Side-chain recognition between a minibinder and pseudouridine synthase

An arginine projects from a helix of pseudouridine synthase, beside a loop carrying a leucine, a serine and an aspartate. It marks one end of the site studied here, which continues across alanines and a proline to further charged residues. The binder is a helical miniprotein of 69 residues. All structures are computed, and every effect on binding is an estimate from them, untested by experiment.

Target sequence: MAELLLFNKPFQVLSQFTDSDGRATLADYLDAPGFRAAGRLDYDSEGLLLLTDDGGLQQRIANPRHKLWKTYRVQVEGVIDAAALASLERGLELSDGPTLPARARRIEPPTLWPRQPPVRTRKTVPDSWLELAIREGRNRQVRRMTAAAGFPTLRLVRWAVGDWTLDGLQPGEHRRVFVHERGQSPFSSPHAGRKKGSDPGASRARRRKGSAPGRGHRR

Starting binder: MEEVKRFLRRVGEYLAEHDDEDLEDLELQIIAIIRFILSNPNLSPEELARNLSRVIILFREYLRRERQQ

A model of the two together, with the target as the first chain:
Amino acid sequence: MAELLLFNKPFQVLSQFTDSDGRATLADYLDAPGFRAAGRLDYDSEGLLLLTDDGGLQQRIANPRHKLWKTYRVQVEGVIDAAALASLERGLELSDGPTLPARARRIEPPTLWPRQPPVRTRKTVPDSWLELAIREGRNRQVRRMTAAAGFPTLRLVRWAVGDWTLDGLQPGEHRRVFVHERGQSPFSSPHAGRKKGSDPGASRARRRKGSAPGRGHRR
Amino acid sequence: MEEVKRFLRRVGEYLAEHDDEDLEDLELQIIAIIRFILSNPNLSPEELARNLSRVIILFREYLRRERQQ
């Protein structure tokens, strides 16, 4: 039996526990010795990040050969149309090769926490939302896909990885669940706690310096 | 015209990975034309050529300004 942390990663937090440039990391939100990310999210992405203390479970989640579905709620520039959605589903030729078939549908704007900082406003262009599920995780793939379809990403939230979702989690919060070797059914062992997470601002008195982190994320 | 669509998608992908606030107005123009072409599969050859030429001109200008920063 392995323990899994479902973490709602805020915007501009690295999917790692350390950073030499003083950027926000998982350590600012989690006191979870022995845990490591099972997959990654970009610094400028939000949403579900899974962590575990079990190397076998980590590989089953993170290894792209297992083709686990990852579901995103994506705010895009422009009003996404049926042709663009169809192209996302069929697959698009990206610079590093064609994407696998995906699931894509336009959705009503979801009820989400406000992003901090707010999404940049472009006063002359409307926006829209889609749900996009993919089973691969190339570098910044969702952003590249929607941009290639003519609808650049404004906000990206990973809502689900397999059957695990963000439901019930606010930014910076986590939940602990236990995963059986078979079945993969999480037993909810709710722990809404986070490392000092309800007041992360107190630990942020330090300034940040340096560039955005590298883009080694798989999404 | 699958080759044209492939080119336009590569331009869109490039702009997403090279977001530059100082070039936002140029980016918006390029993206709007790409969206128009991709959303209208029945454009006449003349309309397609005209719009493709606009994307090429604007994208070359984008790259020129990006290098000068």

That arginine is the target's Arg144. The binder's first helix presents Glu13 and Glu17 to it and its neighbors, while the second helix lies across target Arg122, Pro152 and Glu77. Each round mutates the current lead, initially the starting binder, and is compared with it.

Round 1. With E13L+R35Y, predicted affinity is far lower. In the current lead, binder Glu13 forms a salt bridge with target Arg144 and hydrogen bonds to the side chain and backbone of Ser95. Binder Arg35, on the second helix, hydrogen bonds to the backbone of target Glu77 and Gly150. Leucine has no polar group and tyrosine cannot match arginine's array of donors, but the variant has no reliable pose and the loss cannot be apportioned.

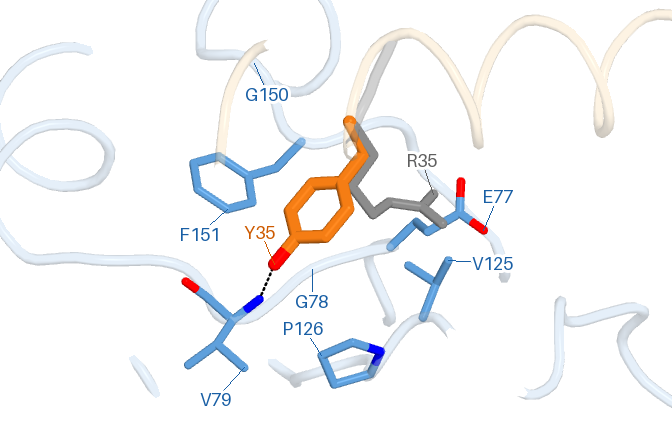
R35Y near target Glu77, Gly150 and Phe151, with the old binder laid onto the new pose, the old side chain in gray, the new in orange and target residues in blue. Each close-up shows one of several predicted models, with close polar atoms joined by dashes; only those that persist from model to model count as bonds in the text.

Round 2. E17D is predicted to impair binding. Binder Glu17 rests against target Arg140 and Arg144 and makes a salt bridge with Arg140. Aspartate keeps the charge but is one methylene shorter, which suggests that reach matters, although the variant cannot be placed with confidence.

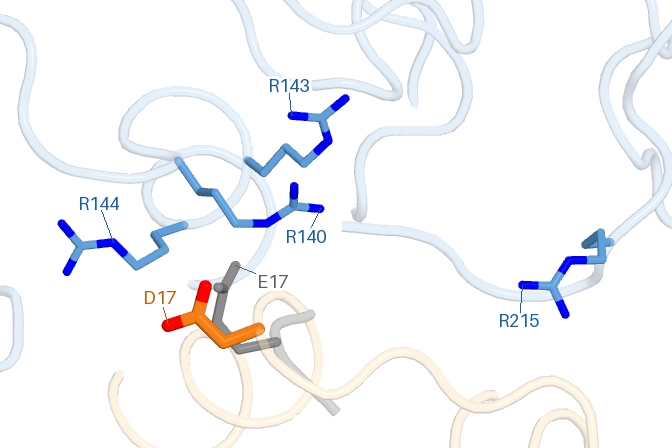
E17D beside target Arg140, Arg143 and Arg144.

Round 3. I31T scores far above the starting binder and becomes the current lead. Both the old and new side chains, in the middle of the second helix, lie against target Pro152. Nearby, binder Arg35 gains a salt bridge with target Glu77, while binder Glu27 comes close to that same negative charge. The smaller, more polar threonine may let the helix settle more favorably.

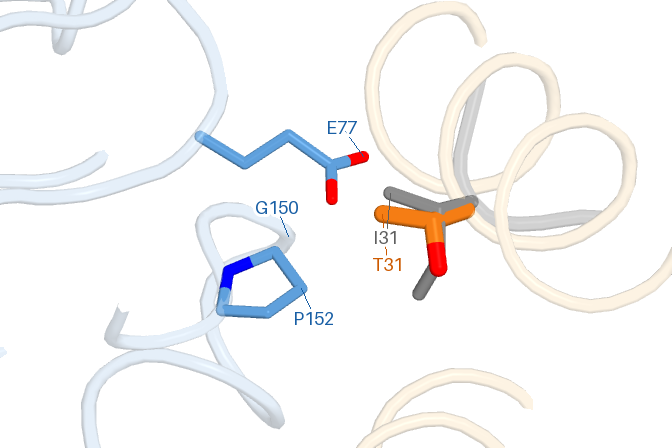
I31T with target Glu77, Gly150 and Pro152.

Round 4. Predicted affinity decreases sharply with E13V+E27M. Binder Val13 touches target Arg144 and Ala148 but makes neither the salt bridge nor the bonds to Ser95. Binder Met27 removes a like charge near target Glu77 and only grazes Arg122, and binder Leu38 loses contact with target Ala149. The missing polar network is the likeliest cost, though the mutations are not separated.

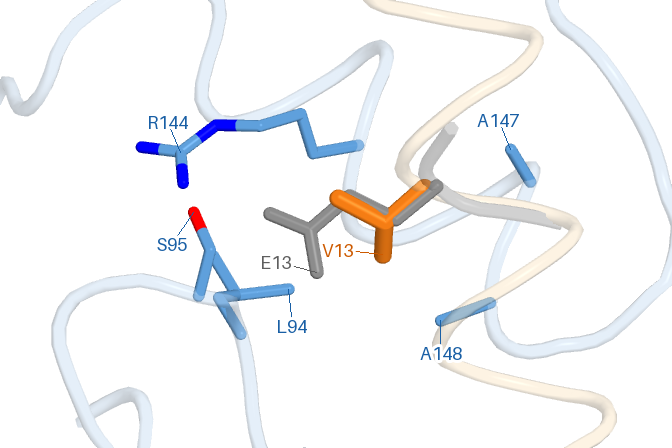
E13V among target Leu94, Ser95, Arg144 and Ala148.

Round 5. R9K+E13M scores far below the current lead. Binder Arg9, one helical turn from Glu13, lies on target Leu92 and Ala148. Lysine preserves its charge, whereas methionine offers roughly the length of glutamate without the carboxylate. Chemistry thus points to position 13, but no dependable pose is available to check this.

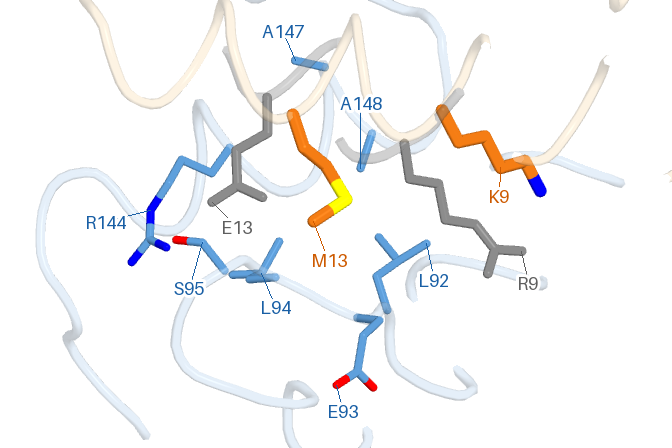
R9K+E13M facing target Leu92, Ser95, Arg144 and Ala148.

Round 6. E13H+R35K is predicted to impair binding severely. Histidine lacks the negative charge that suits target Arg144. Lysine could still pair with target Glu77, but is less able than arginine to span two backbone carbonyls as well. Either change could contribute, and the variant's placement is uncertain.

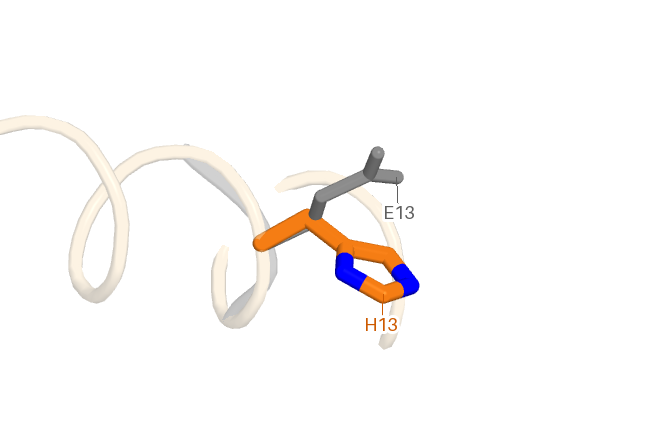
E13H, with the old binder overlaid on the new pose and no target residue close enough to draw.

Round 7. E13D alone gives a much lower predicted affinity. Binder Asp13 retains both hydrogen bonds to target Ser95 and the salt bridge with Arg144, and binder Glu17 even gains a bridge to that arginine. Packing against Ser95 is lost, but the contacts hardly explain so large a drop. Perhaps the shorter side chain reaches its partners only with poorer geometry.

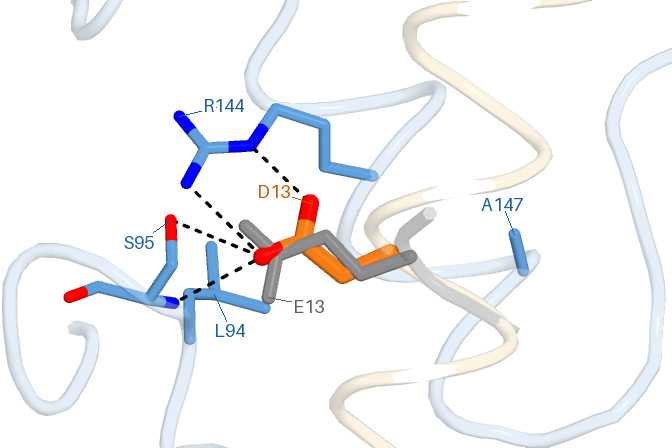
E13D next to target Leu94, Ser95 and Arg144.

Round 8. With E17N, predicted affinity decreases greatly. Binder Asn17 still touches target Arg144 but loses both the packing and the salt bridge with Arg140. Together with the aspartate variant, this suggests that a short polar side chain, charged or neutral, serves this pair of arginines poorly.

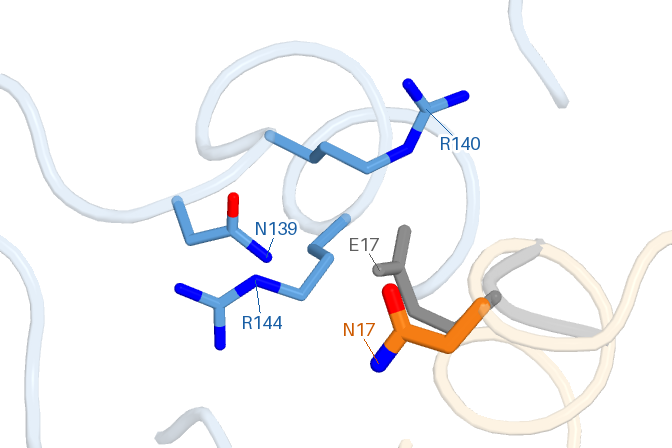
E17N with target Asn139, Arg140 and Arg144.

Round 9. E13T scores far below the current lead. No trustworthy pose emerges, but this single mutation ties the loss to binder position 13. Threonine is short, branched and neutral, and its hydroxyl presumably cannot replace a carboxylate that engages target Ser95 and Arg144 at once.

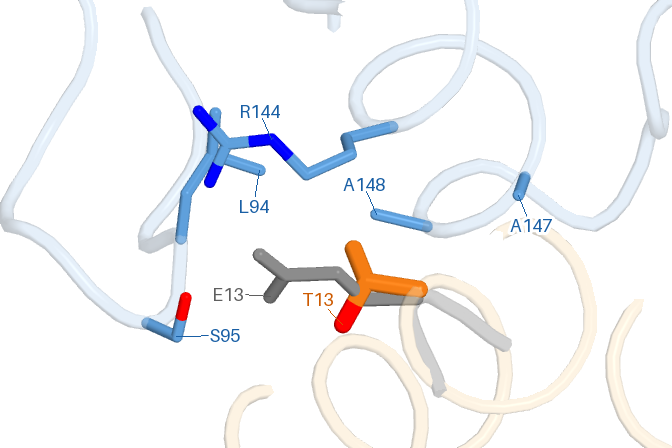
E13T near target Leu94, Ser95 and Arg144.

Round 10. E17L+I34V leaves predicted affinity about unchanged, and neither mutation is kept. Binder Leu17 gives up the salt bridge but still lies against target Arg140 and Arg144. Binder residue 34, on the second helix, only brushes target Gly150 in either form. Unless the valine compensates for a loss, covering both arginines seems to matter more at position 17 than charge does.

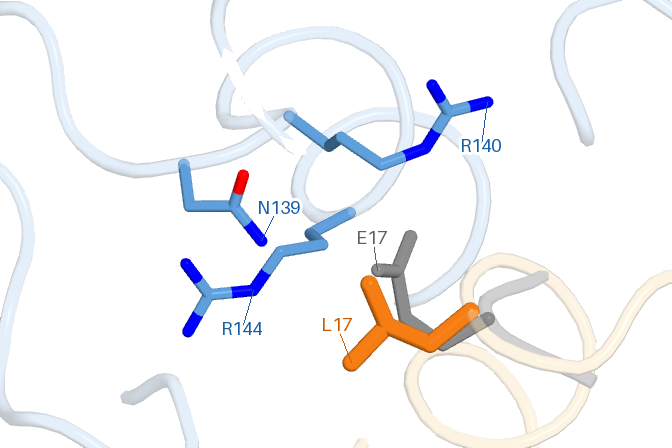
E17L alongside target Asn139, Arg140 and Arg144.

Round 11. Predicted affinity increases with K5I+I57A, and both mutations join I31T in the current lead. Neither position, on the binder's first and third helices respectively, has a consistent target contact before or after, so the contacts do not explain the gain. An effect on the binder's own packing or helix stability is possible.

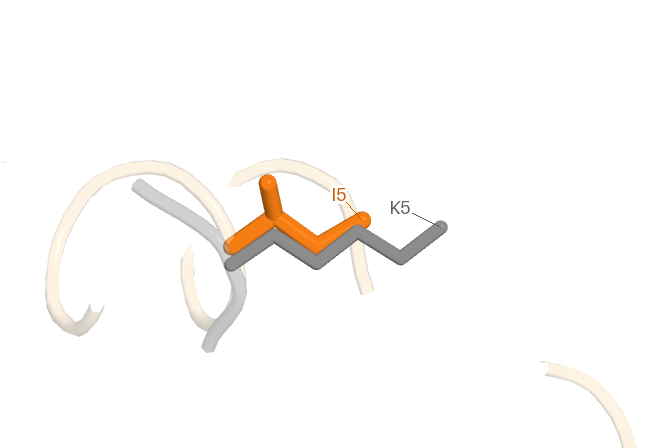
K5I, with no target residue near enough to be shown.

Round 12. D19P+E27R is predicted to improve binding, and both mutations are carried forward. Binder Arg27 turns a like-charge encounter with target Glu77 into a salt bridge. Pro19, in the loop between the binder's first two helices, gives up the aspartate's bridge to target Arg120 but may stiffen the loop. Binder Asp25 also gains a salt bridge with target Arg122, and binder Glu17 gains packing against target Arg140. The charge reversal is a plausible cause, though its share is not isolated.

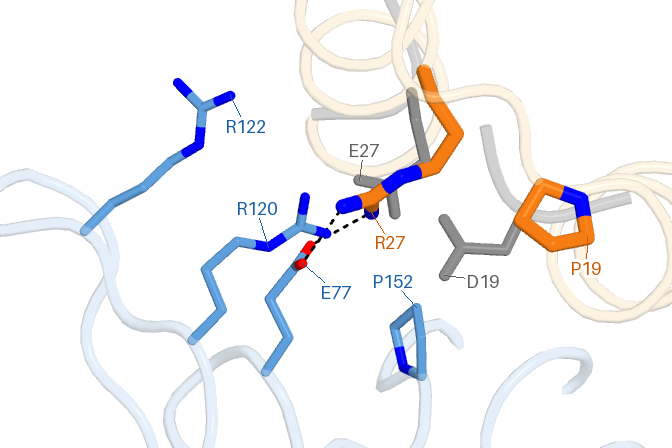
D19P+E27R with target Glu77, Arg120, Arg122 and Pro152.

Round 13. R6E+E24D scores about level with the current lead and is not retained. On the binder's first helix, Arg6 has no lasting target contact, whereas Glu6 meets the like-charged target Glu93. On the second, Asp24 forms a salt bridge with target Arg122, which Glu24 scarcely reaches. The effects may cancel, or both may be small.

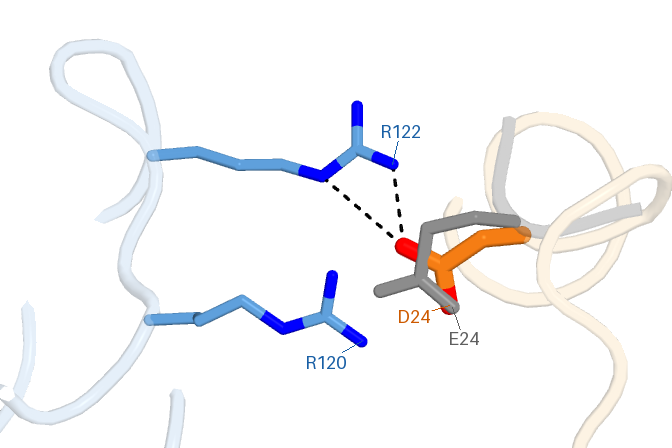
E24D near target Arg120 and Arg122.

Round 14. For R27L+I34L, predicted affinity is far lower. Binder Leu27 trades the salt bridge with target Glu77 for contact with Pro152, and binder Leu34 now presses against target Gly150. The pose shifts: despite some new contacts along the first helix, binder Glu17 loses target Arg140 and binder Arg9 loses target Leu92. The lost charge pair, crowding at position 34, or both could be responsible.

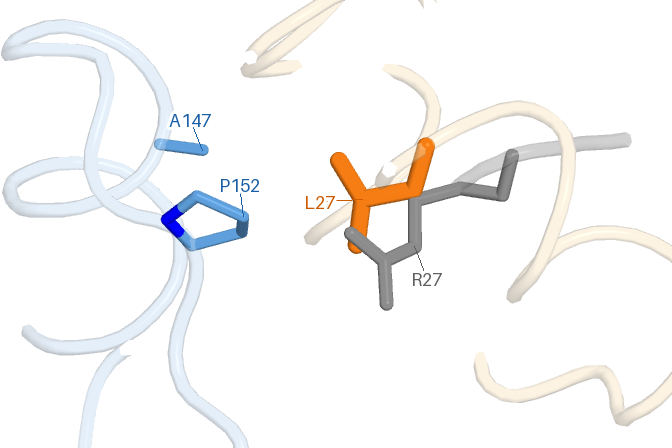
R27L with target Ala147 and Pro152, the old binder superimposed on the new pose.

Round 15. E13D+L28D is predicted to impair binding greatly, and the modeled pose is unreliable. Binder Leu28, on the second helix, lies against target Arg122. Aspartate offers that arginine an opposite charge but removes nonpolar surface. Because E13D is already very costly alone, little can be concluded about position 28.

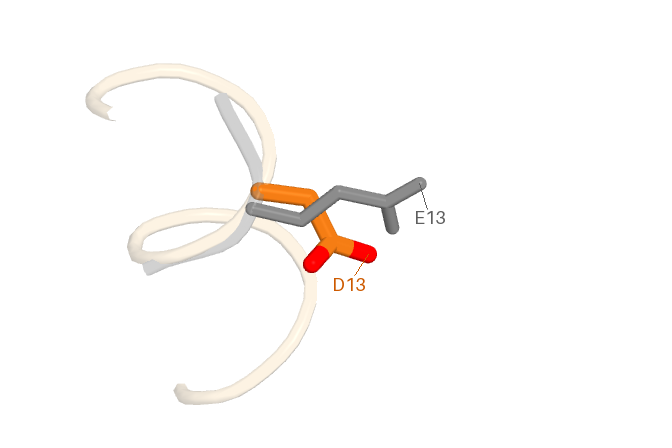
E13D, with the old binder laid onto the new pose and no target residue within drawing range.

The best design overall is the lead from round 12, which carries K5I+D19P+E27R+I31T+I57A. Its predicted affinity is far higher than that of the starting binder, and its interface is modeled with confidence.

Final binder: MEEVIRFLRRVGEYLAEHPDEDLEDLRLQITAIIRFILSNPNLSPEELARNLSRVIALFREYLRRERQQ

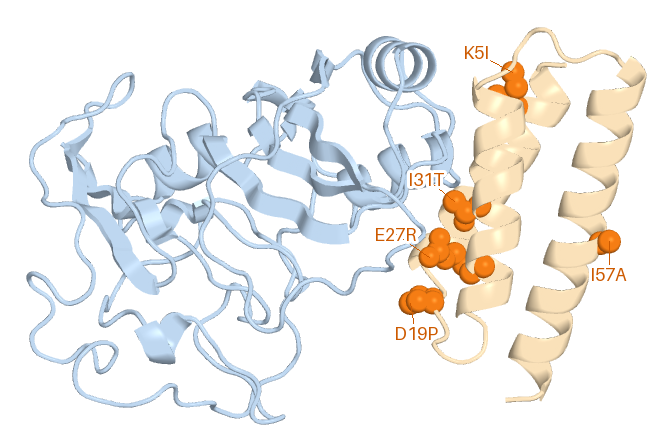
The whole final complex, with the target in pale blue, the binder in pale orange and the side chains that differ from the start as orange spheres.

The predictions favor, above all, glutamate at binder position 13, where it links target Ser95 and Arg144. Every variant that replaces it fares far worse, even with aspartate. Position 17 appears to need enough reach to cover target Arg140 and Arg144, as glutamate and leucine do, so aspartate and asparagine are best avoided.

On the second helix, the predictions favor threonine over isoleucine at position 31, against target Pro152. They also favor arginines at 27 and 35 around target Glu77, though that evidence comes from paired mutations, as does the case for Ile5, Pro19 and Ala57, which make no regular target contact. Introducing leucines at both 27 and 34 is disfavored. The modeled interface is completed by binder Arg9 on target Leu92 and Ala148, binder Asp25 and Leu28 at target Arg122, binder Leu38 on target Ala149, and a hydrogen bond from binder Ser39 to target Asp81, none of them tested in isolation.